Engineer: The target is a phage tail assembly protein from Serratia: MSYPANTKEIKFYSPLTLENGSQLTSVLMREPLVRDRIEFSRMKGNDLENEVAMIANLCNMNVADVERLTSADFSQLEDMFNDFLLPPDKREKSTSSEG

The starting antibody Fv, numbered sequentially along each chain, is: VH: QVQLQQSDAELVKPGASVKISCKASGYDFTDDSMHWAKQKPEQGLEWIGYIFPHSDTIKYNEKFKGKATLTADKSSSTAYMQLNSLTSEDSAVYFCKRGRNGHWGQGTTLTVSS VL: DIQMTQSPASLSVSVGETVTITCRASENILVTLAWYQQKQGKSPQLLVYAADILADGVPSRFSGSGSGTQYSLKINSLQSEDFGSYYCQHLFQPPFTFGGGTRLEIK

The predicted pose of the binder on its target:
């Protein structure tokens, strides 16, 4: 699948060990689209549950795996999501490699 | 069994400040944002802002920046709204509300009278 | 800011009638619309979110609809406990403004 949408990489401080034993050291987050906003507006959970589900979708992760991230790594994902909501010329995270 | 218990009605003089509390129970306080709204009988409801205790995110309606200050105390599961430099225009019922789709507190009536 | 124009401002109806209340947004709000009921002297209570999803415990005689800039709340077969005020609110982007309200009165 090919999109013109932007993506940004987030490197975890604490790599996540997946169920198959492999380690996930980073993820790509895609820029939210209008359809993502519509889908998230329909979620029944509390704000945190909905945020976790939304981030999991944007990062192509299972919700259960997002729930196993450290708070510091989850905060990185939250920060990237919020940065994407700004117009491109006002984003503090203009590239994934600026760390 | 979700409950948002707001502090009692206040009668104050112009120029004073007031701090309205909203104590949450029946859910994990940090998992939802806390919104605040103002209701005057003839002007309807106005959204003031929210605080999301999980990430310490705060958003204000620009109309209320400088007037309202939102805080939260995670250890007591209590959100606060301080209103400064009160005038008669601040007389209203103020509500807290859990998250985007949640319960409302019972309201706190503020009367600013000279 | 997105303005919410709610109509009618008031409505006098009898038990058993069907009522429709509308909200128009000044911009597309992508179905991020909630409806609240407020009985006199009480706090608002959520009826509908995401334009058409009924909140838990809300009777099925209530329904929401709409998209884009046009939204409606319908109450089929009005009951005596349904009288009070109704408000819409968008949740698209701050500030999350409310409609002006609709007072629903018994005829």
């Amino acid at each position: 699948m090919s999109y013109p949408a932007n993506t940004k990489e987030i490197k975890f401080y604490s790599p996540l060990t997946l169920e198959n034993g492999s380690q996930l050291t980073s993820v790509l987050m895609r820029e939210p689209l209008v359809r993502d906003r519509i889908e998230f507006s329909r979620m029944k959970g509390n704000d945190l549950e909905n945020e976790v589900a939304m981030i999991a979708n944007l990062c192509n992760m299972n919700v259960a795996d997002v729930e196993r991230l450290t708070s510091a790594d989850f905060s990185q994902l939250e920060d990237m999501f919020n940065d994407f909501l700004l117009p491109p010329d006002k984003r503090e995270k203009s590239t994934s490699s600026e760390g | 069994q979700v409950q948002l218990q707001q502090s009692d009605a206040e009668l104050v003089k112009p120029g004073a400040s007031v701090k309205i509390s909203c104590k949450a129970s029946g859910y994990d306080f940090t998992d939802d944002s806390m919104h605040w709204a103002k209701q005057k009988p003839e002007q309807g409801l106005e959204w003031i802002g929210y605080i999301f205790p999980h990430s310490d995110t705060i958003k204000y309606n620009e109309k209320f920046k400088g007037k309202a200050t939102l805080t939260a105390d995670k250890s007591s599961s209590t959100a606060y709204m301080q209103l400064n430099s009160l005038t008669s225009e601040d007389s209203a019922v103020y509500f807290c509300k859990r998250g985007r789709n949640g319960h409302w507190g019972q309201g706190t009536t503020l009367t600013v009278s000279s | 800011d997105i303005q919410m124009t709610q109509s009618p401002a008031s409505l006098s109806v009898s038990v058993g009638e069907t009522v429709t209340i509308t909200c128009r947004a000044s911009e597309n709000i992508l179905v991020t619309l909630a409806w609240y009921q407020q009985k006199q002297g009480k706090s608002p209570q959520l009826l509908v979110y995401a334009a058409d999803i009924l909140a838990d415990g809300v009777p099925s005689r209530f329904s929401g609809s709409g998209s884009g800039t046009q939204y409606s709340l319908k109450i089929n077969s009005l009951q005596s406990e349904d009288f009070g005020s109704y408000y819409c609110q968008h949740l698209f982007q701050p500030p999350f403004t409310f409609g002006g309200g609709t007072r629903l009165e018994i005829k």

Analyst: All structures and outcomes here are computed predictions, with no lab measurement behind them.

Engineer: What does heavy G99H, in CDR-H3, do?

Analyst: Predicted binding is much weaker. Heavy Gly99 only grazes target Asp47, and with histidine there, the antibody has no reliable placement on the target. Glycine has no side chain, so this spot may lack room for a ring, or the loop may need glycine's flexibility.

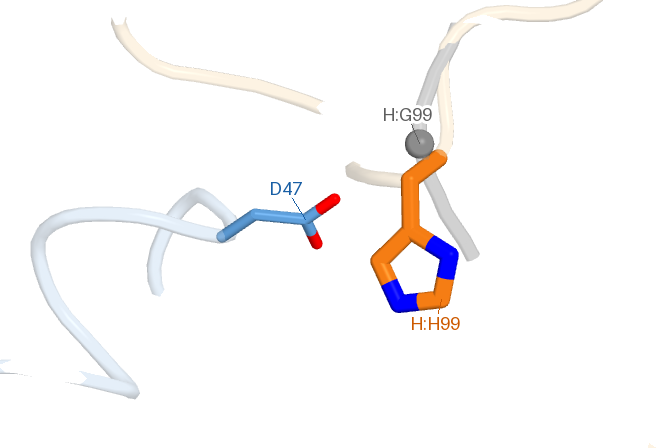
Heavy G99H is overlaid on the earlier pose, with the old residue gray, the new one orange and target Asp47 blue. Only one of the repeated predictions is pictured each time, with dashes for its possible hydrogen bonds; the text follows the consensus of the predictions, so the two can differ.

Engineer: And heavy D31L, in CDR-H1?

Analyst: It ranks far lower than the parent sequence. Heavy Asp31 rests against target Leu48, and their backbones share a hydrogen bond. Leucine might seem a natural partner for Leu48, yet no dependable complex emerges. The contacts don't explain why.

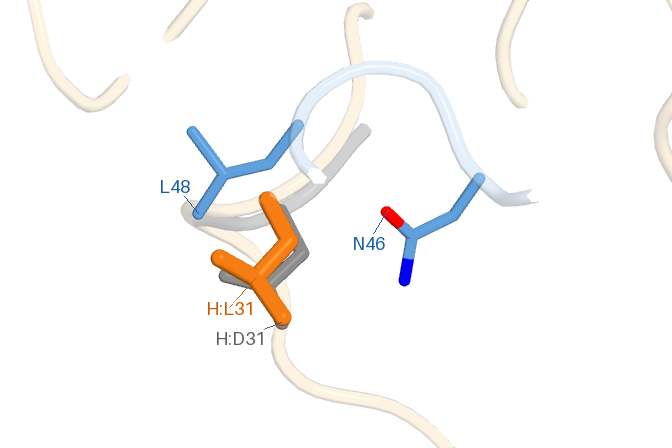
Heavy D31L is laid onto the earlier pose beside target Asn46 and Leu48.

Engineer: How does heavy S55G fare in CDR-H2?

Analyst: It underperforms in silico. Heavy Ser55 makes only faint contact with target Glu78, but the glycine variant's binding mode is uncertain. Removing the side chain may make the loop too mobile.

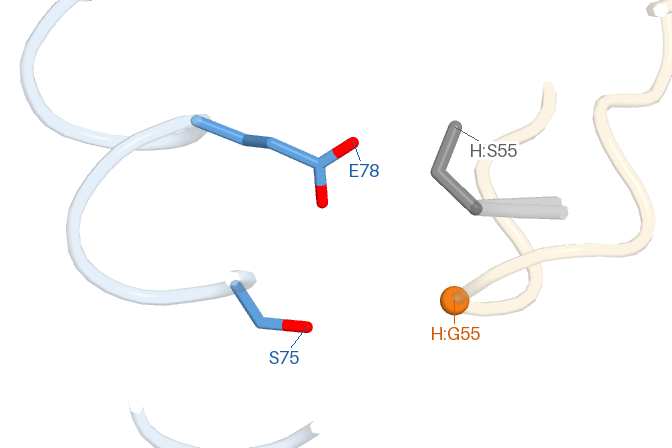
Heavy S55G appears with target Ser75 and Glu78.

Engineer: What about heavy G99V?

Analyst: That is predicted to diminish binding sharply. Glycine's glancing contact with target Asp47 gives way to an unresolved interface. Valine is smaller than histidine and nonpolar, so the shared problem is plausibly the loss of glycine itself.

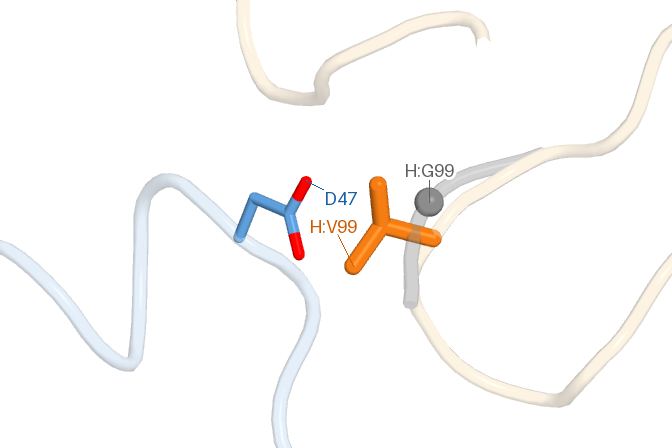
Heavy G99V is superimposed on the earlier pose near target Asp47.

Engineer: Suppose heavy D32P in CDR-H1 comes with light D56L in CDR-L2.

Analyst: The pair ranks far lower, so the starting design remains the parent sequence. Heavy Asp32 lies against target Asn46 and Asp47, hydrogen bonding to the latter's backbone despite their like charges. Light Asp56 forms a salt bridge with target Lys44. Neither new side chain can make those polar bonds, and the variant has no trustworthy pose. Either edit, or both, could be responsible.

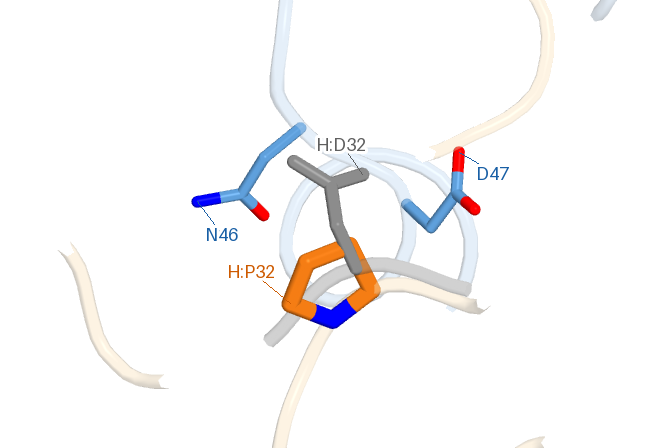
Heavy D32P is placed on the earlier pose with target Asn46 and Asp47.

Engineer: What happens with heavy F52Y in CDR-H2 plus light Q93Y in CDR-L3?

Analyst: Predicted binding is much stronger, and this variant becomes the parent sequence. Heavy Phe52 contacts target Asp47 and Leu48, whereas tyrosine contacts target Asp47 and Glu51 and hydrogen bonds to the Leu48 backbone. Light Gln93 has no consistent partner, but tyrosine there reaches target Leu86 and Pro87, a nonpolar loop patch suited to an aromatic ring. This variant alone cannot divide the credit.

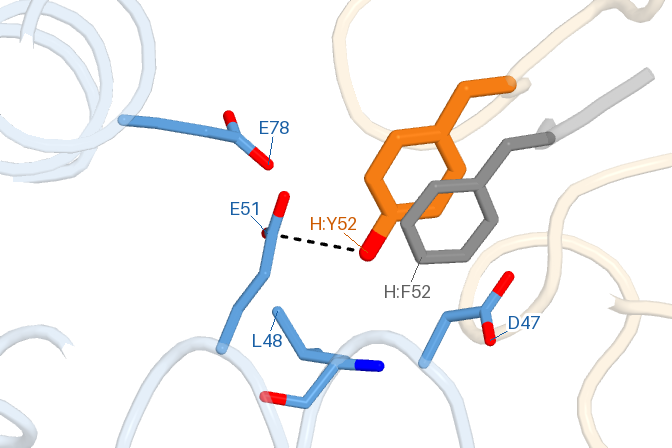
Heavy F52Y is shown among target Asp47, Leu48, Glu51 and Glu78.

Engineer: How does light F92W, also in CDR-L3, compare?

Analyst: It ranks lower. Both rings lean on target Arg37, and the backbone hydrogen bond to that arginine persists. However, light Leu30 loses its own contact with Arg37, so the larger ring may disturb neighboring packing while adding no new partner.

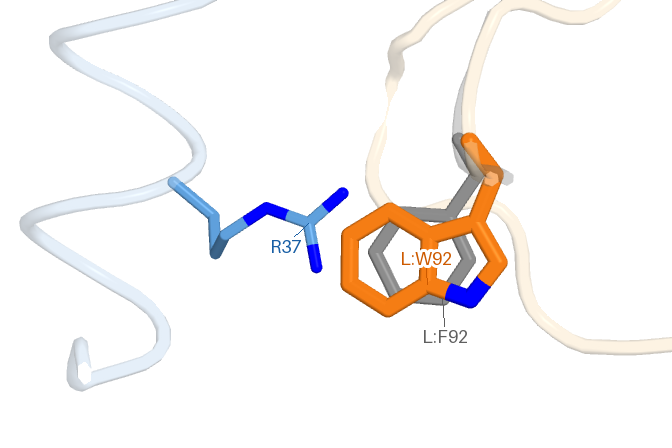
Light F92W is drawn beside target Arg37.

Engineer: What is the effect of heavy R100N, in CDR-H3?

Analyst: It underperforms badly in silico. Heavy Arg100 sits against target Phe40, while the asparagine variant has no convincing placement. The shorter, neutral side chain probably lacks arginine's reach, and losing a positive charge near target Asp47 may matter too.

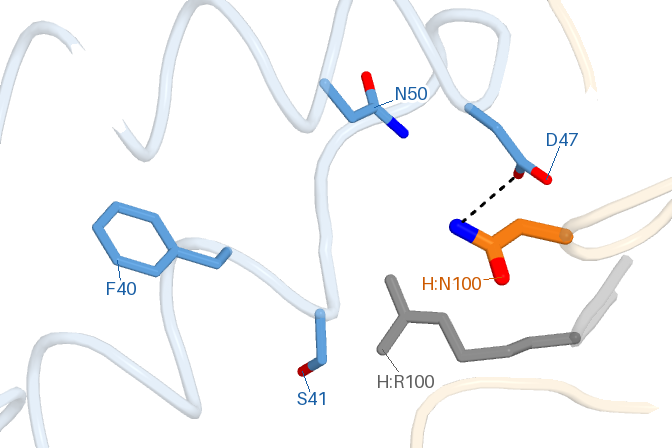
Heavy R100N appears with target Phe40, Ser41, Asp47 and Asn50.

Engineer: And light T32D, in CDR-L1?

Analyst: It is predicted to boost binding greatly, and it joins the parent sequence. Threonine just brushes target Ser41, whereas aspartate settles against it. Elsewhere, heavy Arg100 gains a backbone hydrogen bond to target Asp47, and heavy Asp31 shifts its packing from target Leu48 to Asn46. An acid may suit this stretch of the target, which carries Arg37, Arg42 and Lys44, although no new salt bridge appears.

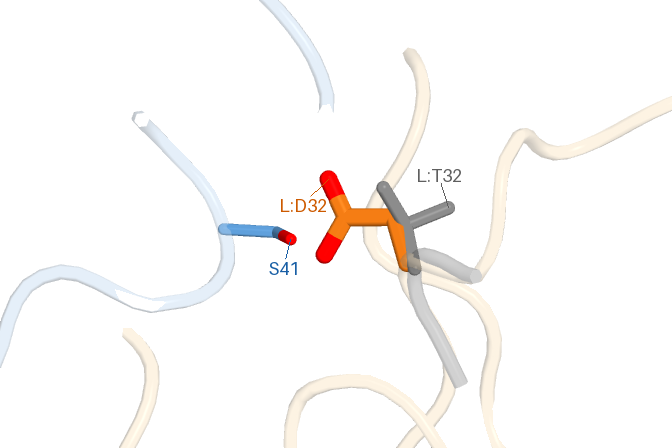
Light T32D is shown next to target Ser41.

Engineer: What about light I53F, in CDR-L2, together with light Y93V?

Analyst: Predicted binding is far weaker. Light Phe53 contacts target Arg42 as isoleucine does, and light Tyr49 joins in, but light Asp52 loses its salt bridge to that arginine. Light Val93 gives up target Leu86 and Pro87 and merely skims Arg37. Both losses could be costly, and the two edits can't be separated here.

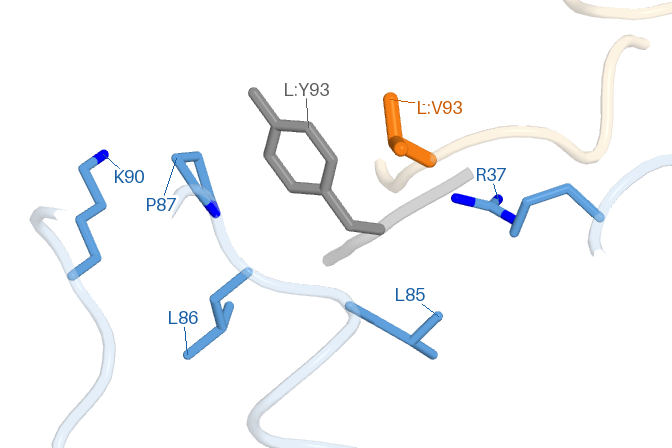
Light Y93V is drawn with target Arg37, Leu85, Leu86, Pro87 and Lys90.

Engineer: Where does light V31I, in CDR-L1, rank?

Analyst: About level with the parent sequence, which keeps valine. Both side chains touch target Ile38, and isoleucine also extends to target Arg42. The extra carbon seems to fit without offering an advantage.

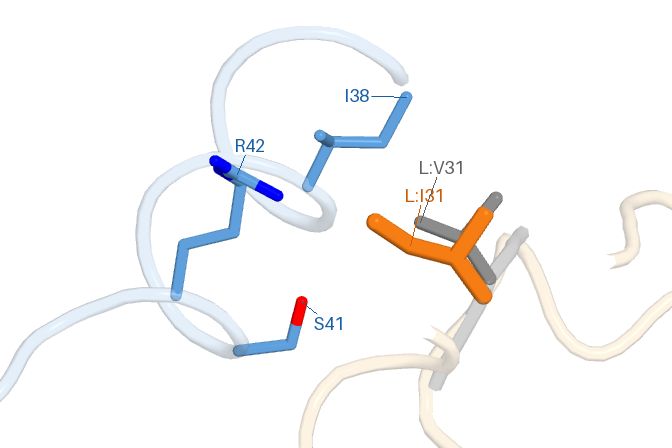
Light V31I appears beside target Ile38, Ser41 and Arg42.

Engineer: What does light Y93G do?

Analyst: It is predicted to diminish binding greatly. Tyrosine's packing against target Leu86 and Pro87 disappears, and glycine finds no lasting contact. Farther away, heavy Ser55 loses a hydrogen bond to target Glu78, and heavy Asp31 moves from target Asn46 to Leu48. This single edit shows that light Tyr93 matters to the prediction, probably because its ring covers that nonpolar patch.

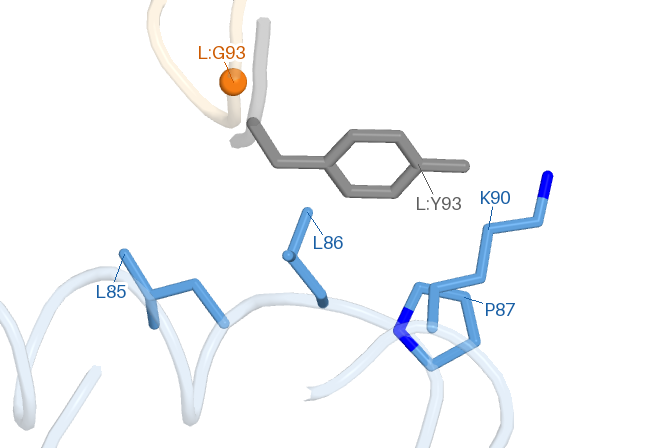
Light Y93G is shown with target Leu85, Leu86, Pro87 and Lys90.

Engineer: How does heavy G99H behave in the current parent sequence?

Analyst: It again ranks far lower. The antibody shifts on the target, and where glycine grazes target Asp47, histidine is left in marginal contact with target Asn60. Heavy Asp31 and Asp32 lose their packing against target Asn46 and Asp47, respectively, and the bond from heavy Ser55 to target Glu78 breaks. This fits the idea that the original pose cannot accommodate a side chain here.

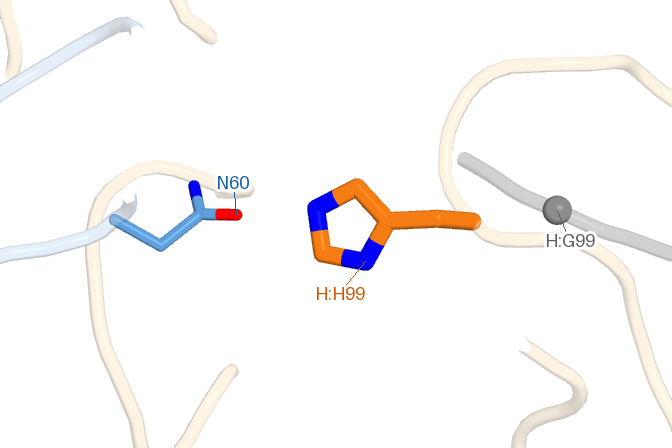
Heavy G99H is shown near target Asn60, with the old binder laid onto the new pose.

Engineer: What if heavy Y52F restores the original residue?

Analyst: It outperforms the parent sequence in silico and is carried forward. By now heavy Tyr52 only brushes target Asp47, Glu51 and Glu78, while phenylalanine fits against target Asp47, Leu48 and Glu78. Heavy Ser55 gains a backbone hydrogen bond to target Ser75, and heavy Asp31 returns from target Asn46 to Leu48. Dropping the hydroxyl may let the ring seat more closely. It also suggests that light Q93Y drove the earlier paired gain, though the background has since changed.

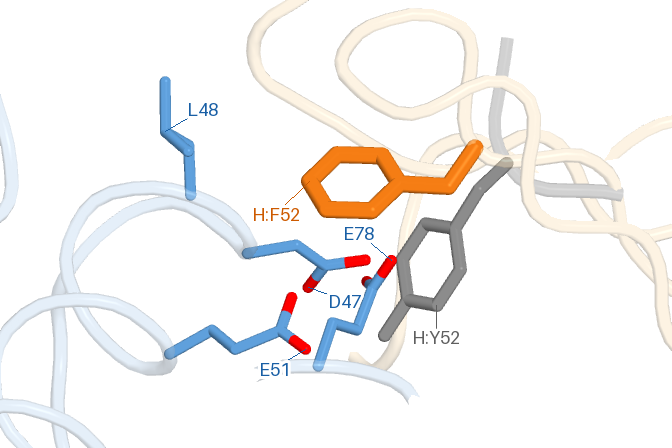
Heavy Y52F appears among target Asp47, Leu48, Glu51 and Glu78.

Engineer: And light Y49F, in the framework?

Analyst: Predicted binding is essentially unchanged, so tyrosine stays. Its hydrogen bond to target Lys44 is traded for packing against target Arg42 and Lys44, while heavy Ser55 loses its backbone bond to target Ser75. The gains and losses may roughly cancel.

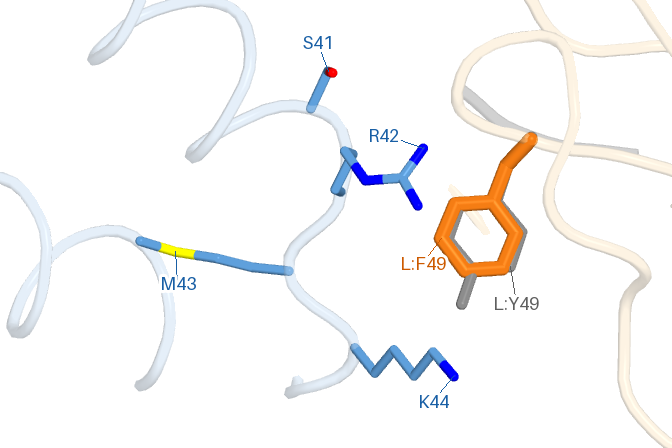
Light Y49F is drawn with target Ser41, Arg42, Met43 and Lys44.

Engineer: What comes of light F92T?

Analyst: It ranks about the same and is not adopted. Threonine keeps the backbone hydrogen bond to target Arg37 but loses the ring's packing there, while light Tyr93 picks up target Leu85. Given the tryptophan result, this position seems to tolerate a smaller side chain better than a larger one.

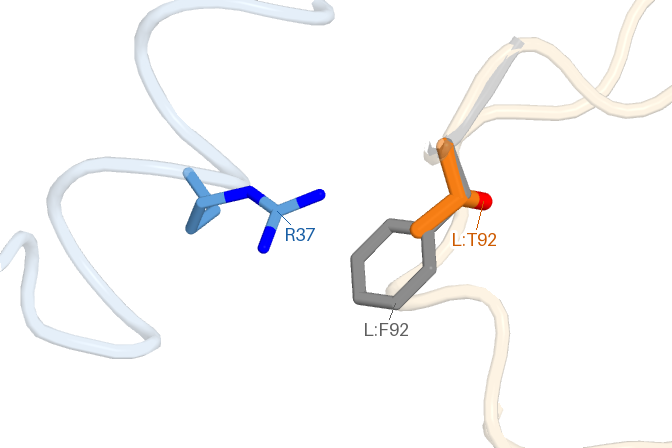
Light F92T is shown beside target Arg37.

Engineer: How about heavy S55F?

Analyst: Predicted binding is weaker. Serine nestles against target Phe74 and Ser75, hydrogen bonding to Ser75 through its backbone and to target Glu78 through its hydroxyl. Phenylalanine instead contacts target Leu48, Val52, Glu67 and Phe74, with a backbone bond to Ser71. Its neighbors rearrange: heavy Tyr50 and His54 gain hydrogen bonds, but His54 leaves target Phe74 and heavy Phe52 leaves target Glu78. The new contacts apparently don't compensate for the arrangement that serine supports.

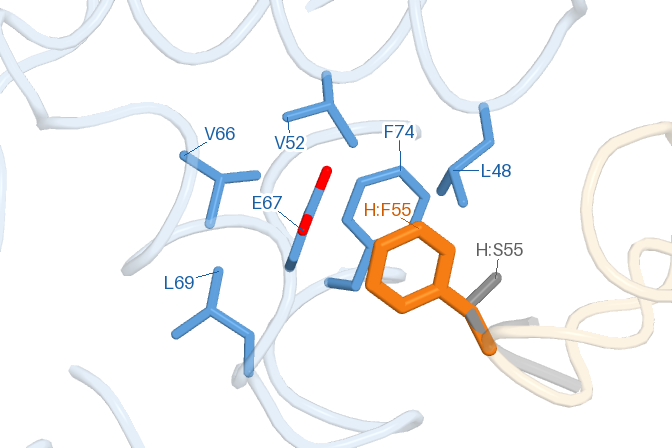
Heavy S55F appears with target Leu48, Val52, Glu67 and Phe74, with the old binder laid onto the new pose.

Engineer: Which design ranks highest overall?

Analyst: The one produced by heavy Y52F. It differs from the start only by light T32D and light Q93Y, ranks far higher, and has a confidently predicted interface. Its sequence is: VH: QVQLQQSDAELVKPGASVKISCKASGYDFTDDSMHWAKQKPEQGLEWIGYIFPHSDTIKYNEKFKGKATLTADKSSSTAYMQLNSLTSEDSAVYFCKRGRNGHWGQGTTLTVSS VL: DIQMTQSPASLSVSVGETVTITCRASENILVDLAWYQQKQGKSPQLLVYAADILADGVPSRFSGSGSGTQYSLKINSLQSEDFGSYYCQHLFYPPFTFGGGTRLEIK

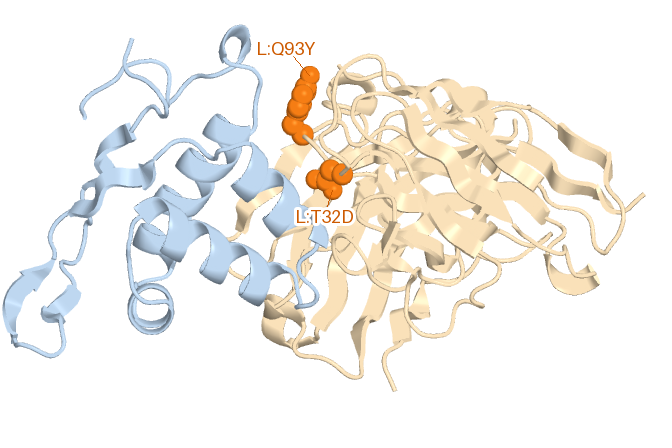
The final complex shows the target in pale blue and the binder in pale orange, with light Asp32 and Tyr93 as orange spheres.

Engineer: So what does this target want from a binder?

Analyst: On the light chain, the predictions favor tyrosine at 93, over target Leu86 and Pro87, and aspartate at 32, against target Ser41. Around them, light Leu30 and Val31 supply nonpolar contacts to target Val34 and Ile38, light Asp52 pairs with target Arg42, and the backbone of light 92 bonds to target Arg37. There is some latitude, since light V31I, Y49F and F92T each make little difference.

On the heavy chain, they favor keeping Asp31, Asp32 and Ser33 along the target stretch from Asn46 to Leu48, though only Asp31 is tested alone. They also prefer glycine at 99, arginine at 100, phenylalanine over tyrosine at 52 in the later background, and a small, hydrogen-bonding serine at 55 beside target Glu78.

They disfavor added bulk at heavy 99 or light 92, leucine at heavy 31, asparagine at heavy 100, glycine or phenylalanine at heavy 55, and removing the ring at light 93. Paired edits that cost a salt bridge also rank far lower, though the cause isn't isolated. Any new contact needs weighing against what its neighbors lose.